The target is a DSPc domain-containing protein from Rhizoctonia solani.

Target sequence: MLPPRRITPQTNNYPTLGEVTPILPNLYLSSLSALQTCLAQSSLPITHILSILDAPVDLPGFTGSRLVIVLSDSAESDLLSRLDECVEYVQSARLGGGTVVVHCMMGLSRSVCVVAACVVADSGVRVGKALGVVKKKTIRPNPGLVKQLESWCSRSNRDRTHTPRWTRWVWGSRG

Starting minibinder sequence: QKPLTQKDLEKIFDLAEKVIEEGGPGEKKFVNYLMSFSPENFKKFVQFVGKKDEKLNRKFFRLLMKHDN

The two are predicted to dock like this:
């Protein structure tokens, strides 16, 4: 089944859903609708999708790997206990040369927190700086989820400042 | 160090499978072996694993993180 068409999108009354946005090598941030458009157009060779949604949503035609985290955009949602799993999924996919999209409904809150955790894992920076990398556009992460991200970083931060030497070989140069 | 051939990649992949399945002290030895590669060969091998078998790739990532040098 084809997704609904967006023949004449209603601008100004919609939040800017953004595009599928590159954040780190092999890692992208997206809304659900931008991801659906990207998949329909085959505009990015996506191999892995991490969804953080209130309820599962099918992505018909996508045959790659998918991880679905059922979690609402609420301070009461337990993002903290899922962040290790999310970061492992993303980083292992990137190690193997995969193209990973992390998305939620709007691409403004839940997925931002997960992507920021991946930035912390990549470079060992504190949450504020990691959010700054993601916040090159207007984003609005739930403050309660940001608090959970900060707790996750504090609990494991000493290991995060210890970036394995091979990450430079795979994802970049520091020379 | 010479570039890894396709046969080299397949042999190292088979070793990775055995090490991951068995666990134990061979894990650190295998990671040290991989860390002796040139950056180009290391990248070539890890991308070979990722392309070939996603479930093994995830376990391989855990192995690398567990034995971070």
């Amino acid at each position: 089944m084809l997704p609904p068409r967006r023949i004449t999108p209603q601008t100004n009354n919609y939040p800017t859903l953004g595009e599928v946005t590159p954040i780190l090598p092999n890692l992208y941030l997206s809304s659900l609708s931008a991801l659906q458009t990207c998949l329909a157009q085959s505009s990015l060779p996506i191999t892995h999708i991490l969804s953080i949604l209130d309820a599962p949503v099918d992505l018909p035609g996508f045959t790659g790997s998918r991880l679905v985290i059922v979690l609402s955009d609420s301070a009461e949602s337990d993002l903290l206990s899922r962040l290790d799993e999310c970061v492992e999924y993303v980083q292992s996919a990137r190690l193997g040369g995969g193209t990973v999209v992390v998305h939620c409904m709007m691409g403004l809150s839940r997925s931002v927190c997960v992507v920021a955790a991946c930035v912390v894992a990549d470079s060992g920076v504190r949450v504020g700086k990691a959010l700054g990398v993601v916040k090159k556009k207007t984003i609005r992460p739930n403050p309660g989820l940001v608090k959970q991200l900060e707790s996750w970083c504090s609990r494991s931060n000493r290991d995060r400042t210890h970036t394995p030497r091979w990450t430079r070989w795979v994802w970049g140069s520091r020379g | 160090q010479k570039p890894l051939t396709q046969k080299d990649l397949e042999k190292i992949f088979d070793l990775a499978e055995k090490v991951i399945e068995e666990g134990g002290p061979g894990e650190k030895k295998f990671v040290n072996y991989l860390m002796s590669f040139s950056p180009e060969n290391f990248k070539k091998f890890v991308q070979f694993v990722g392309k070939k078998d996603e479930k093994l790739n995830r376990k391989f990532f855990r192995l690398l993180m567990k034995h971070d040098n």

Every structure and every verdict on binding here comes from a computed prediction, with nothing measured in the laboratory.

The first round mutates G to S at position 50, in the binder's third helix, where the glycine just grazes the target's G96. Predicted affinity falls steeply, and the starting design remains the current lead. The variant cannot be placed reliably on the target, so there are no new contacts to read. The two backbones may pass too close here to admit even a small side chain.

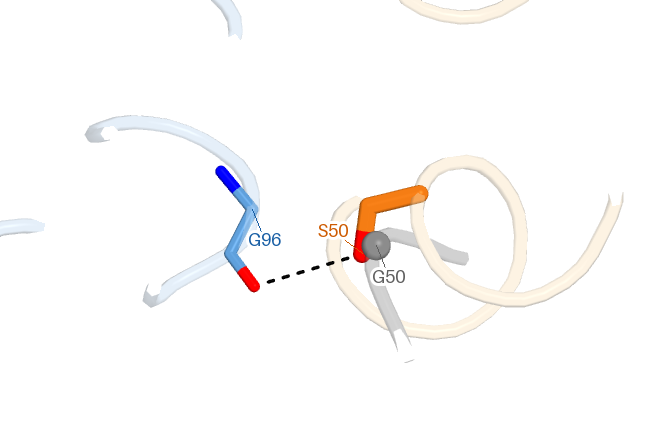
G to S at position 50 near target G96, with the old residue in gray, the new one in orange and the target in blue. Only one of the repeated predictions is pictured each time, with dashes for its possible hydrogen bonds; the text goes by what most predictions agree on, which may be fewer bonds.

Two mutations in the same helix come next: F to V at position 42 and Q to S at position 47. F42 rests against the target's W166, W169 and V170, while Q47 only brushes its L95, G96 and G97. The pair scores far below the current lead. V42 reaches only W169 and S47 only skims G96, although the binder's tail gains hydrogen bonds to target R165. Lost hydrophobic cover is a plausible cause, but the effects of the two mutations cannot be separated.

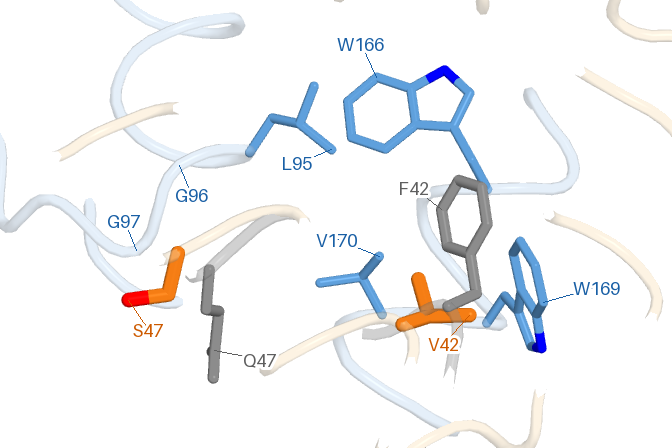
F to V at position 42 and Q to S at position 47, with target L95, G96, G97, W166, W169 and V170.

Round three changes P to L at position 39, where the proline leans on the target's W169. The variant ranks lower. Leucine still meets W169, but hydrogen bonds from binder K43 to the target's V170 backbone and from binder D68 to target H162 disappear, with D68 turning to the target's R165 backbone. Proline's rigid ring may help set the angle of the third helix.

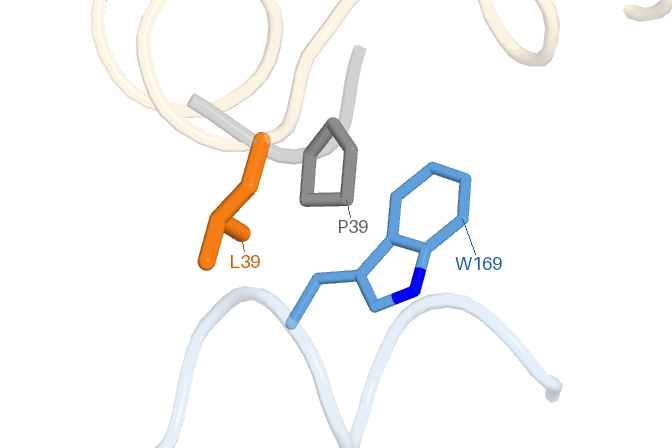
P to L at position 39, beside target W169.

Q to H at position 47 follows, replacing the glutamine that lightly touches target L95, G96 and G97. Predicted affinity rises, and this variant becomes the current lead. H47 settles against G96 and G97. Glycines leave their backbone exposed, and a flat ring probably covers that surface better than a flexible chain does.

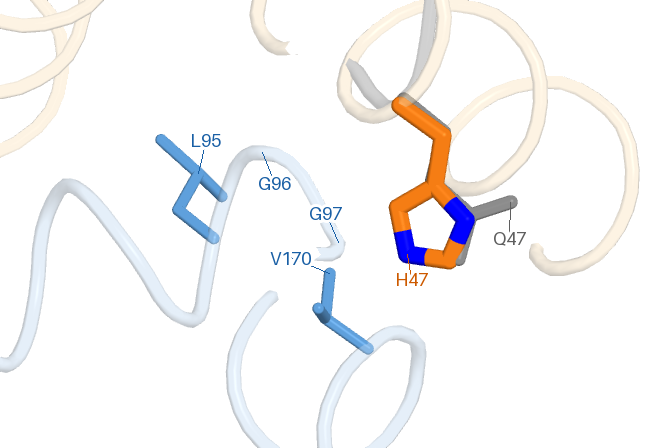
Q to H at position 47, with target L95, G96, G97 and V170.

With H47 carried forward, the next round tries F to Y at position 42, adding a hydroxyl to the ring that contacts target W166, W169 and V170. It scores below the current lead. Y42 hydrogen bonds to the W166 backbone and lies against the target's R168 and W169, while binder M35, P39 and K43 all lose some packing. Accommodating the hydroxyl seems to unsettle the surrounding hydrophobic cluster.

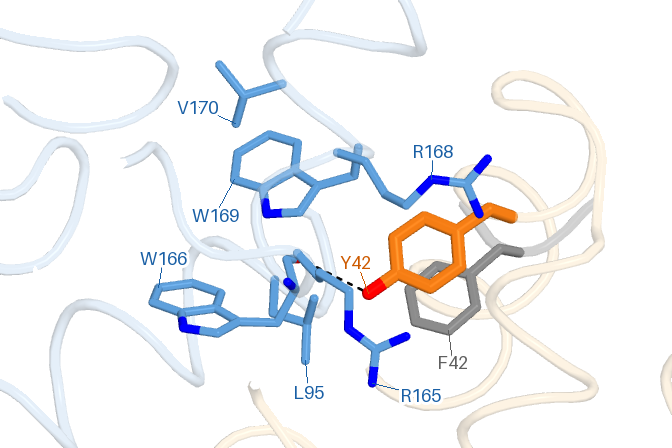
F to Y at position 42, among target W166, R168, W169 and V170.

In round six, G to I at position 50 puts a branched hydrophobic side chain where glycine skims target G96. The design ranks far lower and has no dependable modelled pose. Since polar serine and nonpolar isoleucine fare alike, lack of room is a likelier explanation than polarity.

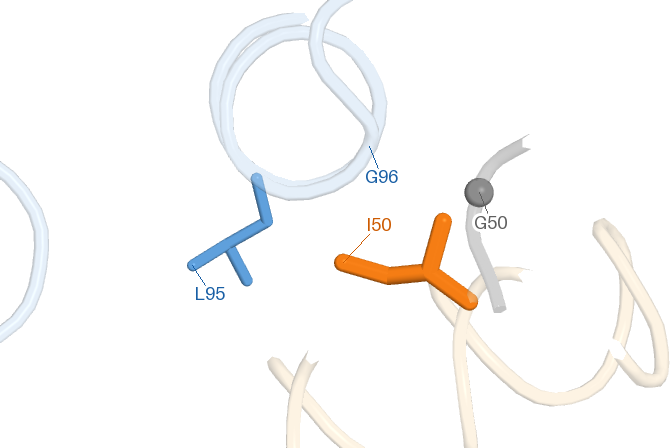
G to I at position 50, near target L95 and G96.

The next mutation is F to Y at position 60, in the binder's fourth helix, where the phenylalanine sits against target L95. There is a large fall in predicted affinity. Y60 still touches L95, and binder K43 loses its packing on target V170, which hardly explains so big a drop. One possibility is that the hydroxyl is buried without a partner.

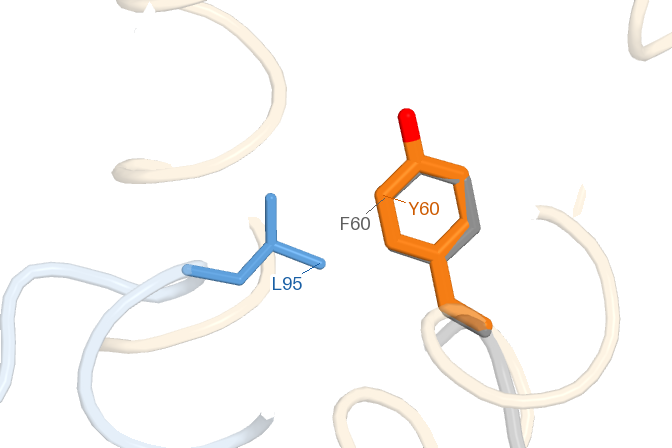
F to Y at position 60, beside target L95.

Round eight combines F to Y at position 61 with D to S at position 68. F61 spreads across the target's E88, Q91, S92, L95 and W166, and D68, in the binder's tail, rests on target P164. This variant scores above the current lead, and both mutations are kept. Y61 has the same partners as before, while S68 stays on P164 and adds a hydrogen bond to W166. That bond could account for the gain, but this round alone cannot assign the credit.

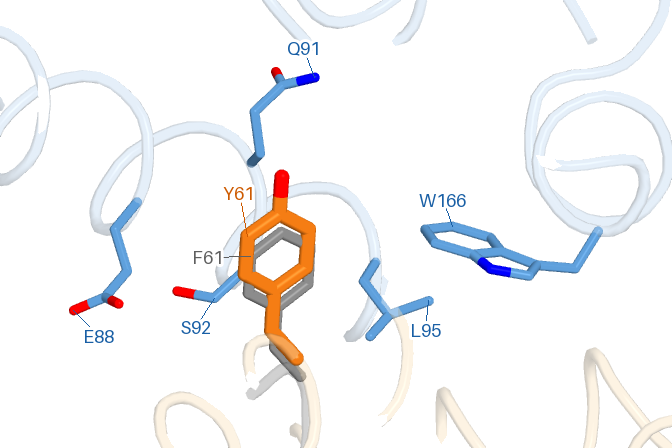
F to Y at position 61, with target E88, Q91, S92, L95 and W166.

On this new background, F to Y at position 42 is tried again, with the phenylalanine still meeting target W166, W169 and V170. Predicted affinity falls sharply. This time Y42 keeps W166 and V170, but both it and binder M35 lose W169. The details differ from the earlier attempt, yet both suggest that a hydroxyl disrupts the fit around the target's tryptophans.

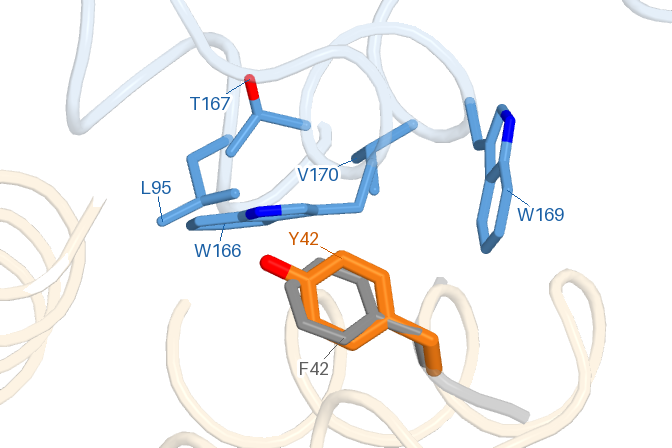
F to Y at position 42, with target W166, W169 and V170.

Next comes V to S at position 46, where the valine makes a hydrophobic contact with target L95. The variant ranks higher and takes over as the current lead. S46 stays against L95 and also hydrogen bonds to its backbone, while binder S68 slips off target P164. A small polar side chain can suit a hydrophobic neighbour when the backbone offers it a partner, and that is probably the benefit here.

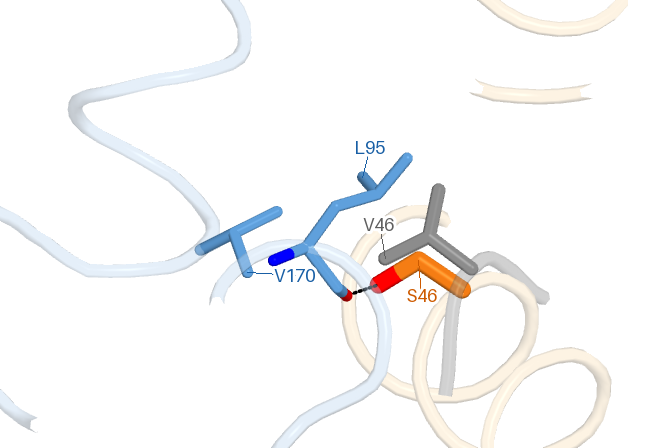
V to S at position 46, with target L95 and V170.

Round eleven pairs N to Y at position 57 with L to I at position 64. N57 hydrogen bonds to the backbone of target S92, and L64 nestles against target L95 and W166. The result scores far below the current lead, and no trustworthy complex emerges. A bulky ring could break the backbone bond, or isoleucine's branching could spoil the packing; either or both may be responsible.

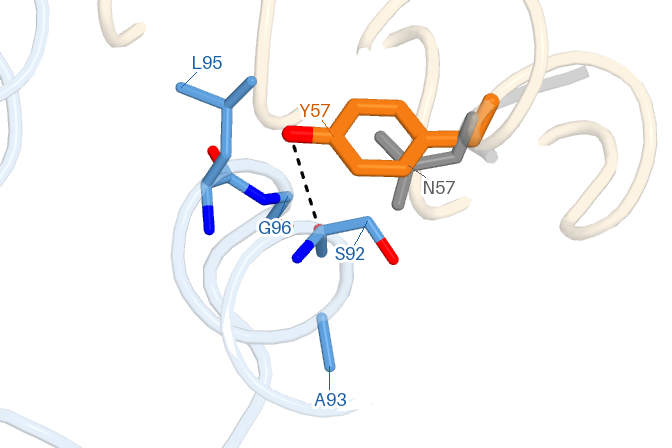
N to Y at position 57, near target S92, A93, L95 and G96.

N to E at position 57 then changes only the asparagine bonded to the target's S92 backbone. Predicted affinity falls a long way, and the binder's placement is again uncertain. Asparagine's amide can donate a hydrogen bond to a backbone carbonyl, whereas the longer, negatively charged glutamate cannot. The site appears to need a compact donor, which tyrosine would not supply either.

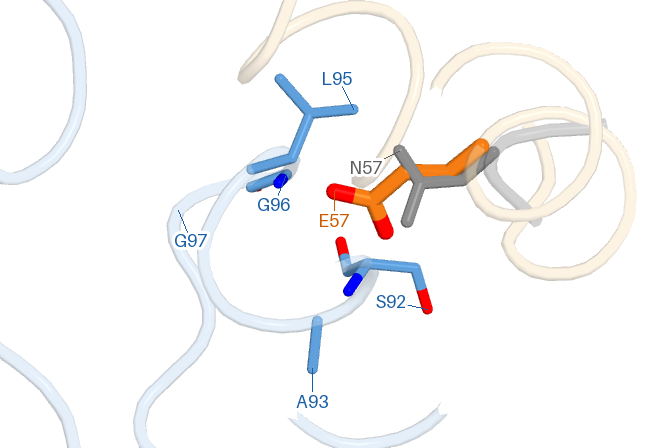
N to E at position 57, overlaid on the earlier design's pose, with target S92, A93, L95, G96 and G97.

The following round makes Y to F at position 61, removing the hydroxyl from the ring that spans target E88, Q91, S92, L95 and W166. The ranking is essentially unchanged, so the current lead keeps Y61. F61 covers the same residues, and elsewhere binder E54 and S68 regain packing on target H48 and P164, respectively. Either ring seems to serve. That points toward S68 as the source of the gain in round eight, though the background has since changed.

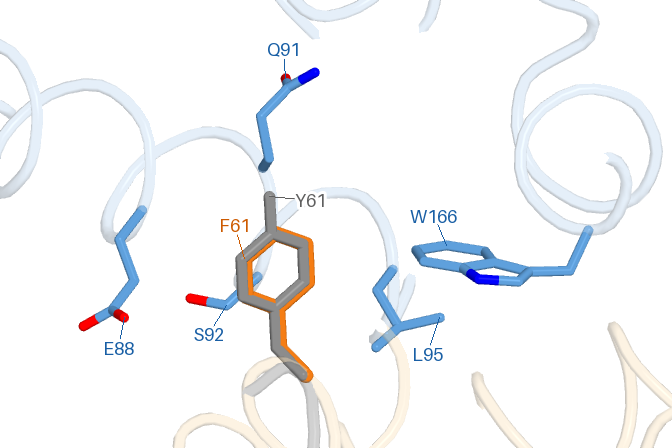
Y to F at position 61, with target E88, Q91, S92, L95 and W166.

Round fourteen brings G to H at position 50 together with M to Y at position 65. The glycine lies at the edge of contact with target G96, and the methionine rests on target P164 and W166. This design ranks far lower, with no pose reliable enough to interpret. Crowding at position 50 would match the other substitutions there, so little can be concluded about Y65.

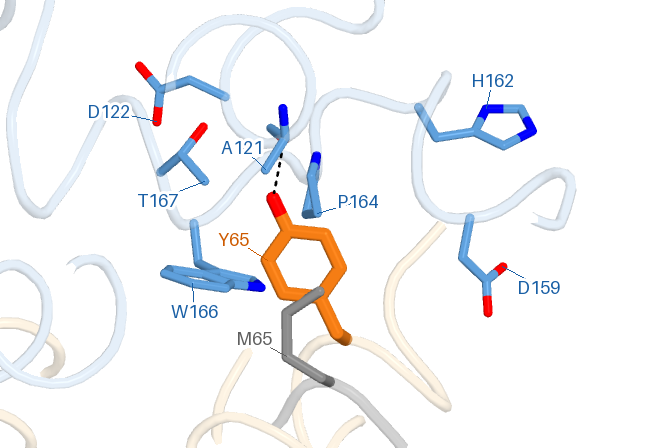
M to Y at position 65, with nearby target residues including H162, P164, W166 and T167.

L to F at position 64 places an aromatic ring where leucine bridges target L95 and W166. The variant scores far below the current lead. F64 retains W166 but loses L95, which binder F42 now touches, and binder S68 gives up its hydrogen bond to W166. The ring probably fits poorly in the space that leucine fills.

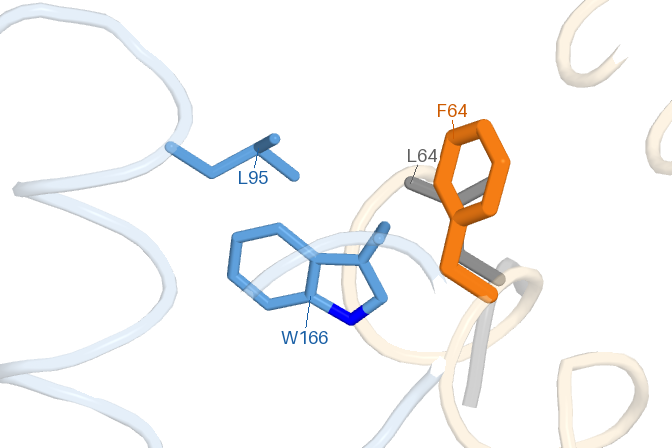
L to F at position 64, with target L95 and W166.

Another round takes L to Y at position 64, replacing the same leucine between target L95 and W166. Predicted affinity falls heavily. The contacts shift as they do with phenylalanine, and in addition binder M35 loses target W166 and binder K43 loses target V170. Leucine's particular shape seems to matter, a reading also compatible with the paired round that includes isoleucine.

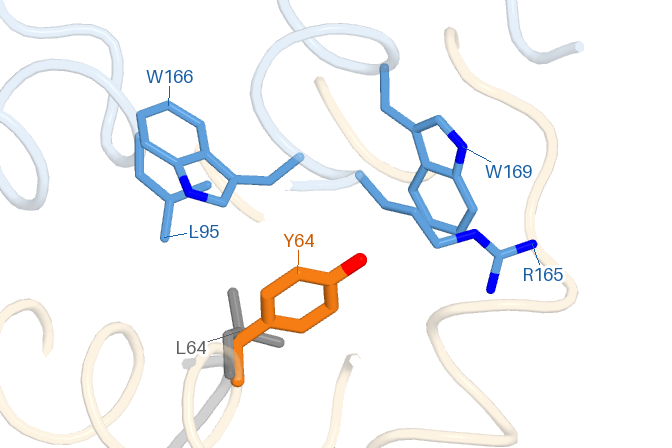
L to Y at position 64, with target L95, R165, W166 and W169.

The best design overall is the one from round ten, whose modelled interface is confident and whose predicted affinity is far above that of the start. It carries V to S at position 46, Q to H at position 47, F to Y at position 61 and D to S at position 68.

Final sequence: QKPLTQKDLEKIFDLAEKVIEEGGPGEKKFVNYLMSFSPENFKKFSHFVGKKDEKLNRKFYRLLMKHSN

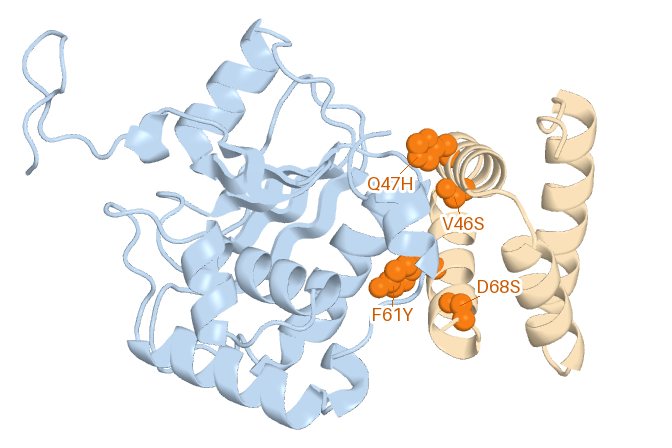
The whole final complex, with the target in pale blue, the binder in pale orange and the side chains that differ from the start as orange spheres.

Against this target, the predictions favor a closely fitted hydrophobic core over its L95, W166, W169 and V170. On the binder, that means phenylalanine at positions 42 and 60, leucine at 64, proline at 39, and either phenylalanine or tyrosine at 61. Binder M35, K43 and M65 extend the packing, though none is varied alone.

Around that core, they favor side chains that meet the target's exposed backbone: serine at binder position 46 for L95, histidine at 47 for G96 and G97, and asparagine at 57 for S92. Serine at 68, bonded to target W166, probably helps too. Binder R58 and R62 form salt bridges with target E88, and binder E54 hydrogen bonds to target H48 and S65, but the worth of these contacts is untested.

The changes to avoid, by these predictions, are replacing the binder's glycine at 50, adding a hydroxyl to the rings at 42 or 60, putting an aromatic ring at 64, placing glutamate at 57 and swapping the proline at 39 for leucine. A smaller side chain at 42 and a bulkier one at 57 also look unfavorable, though the evidence comes only from paired mutations.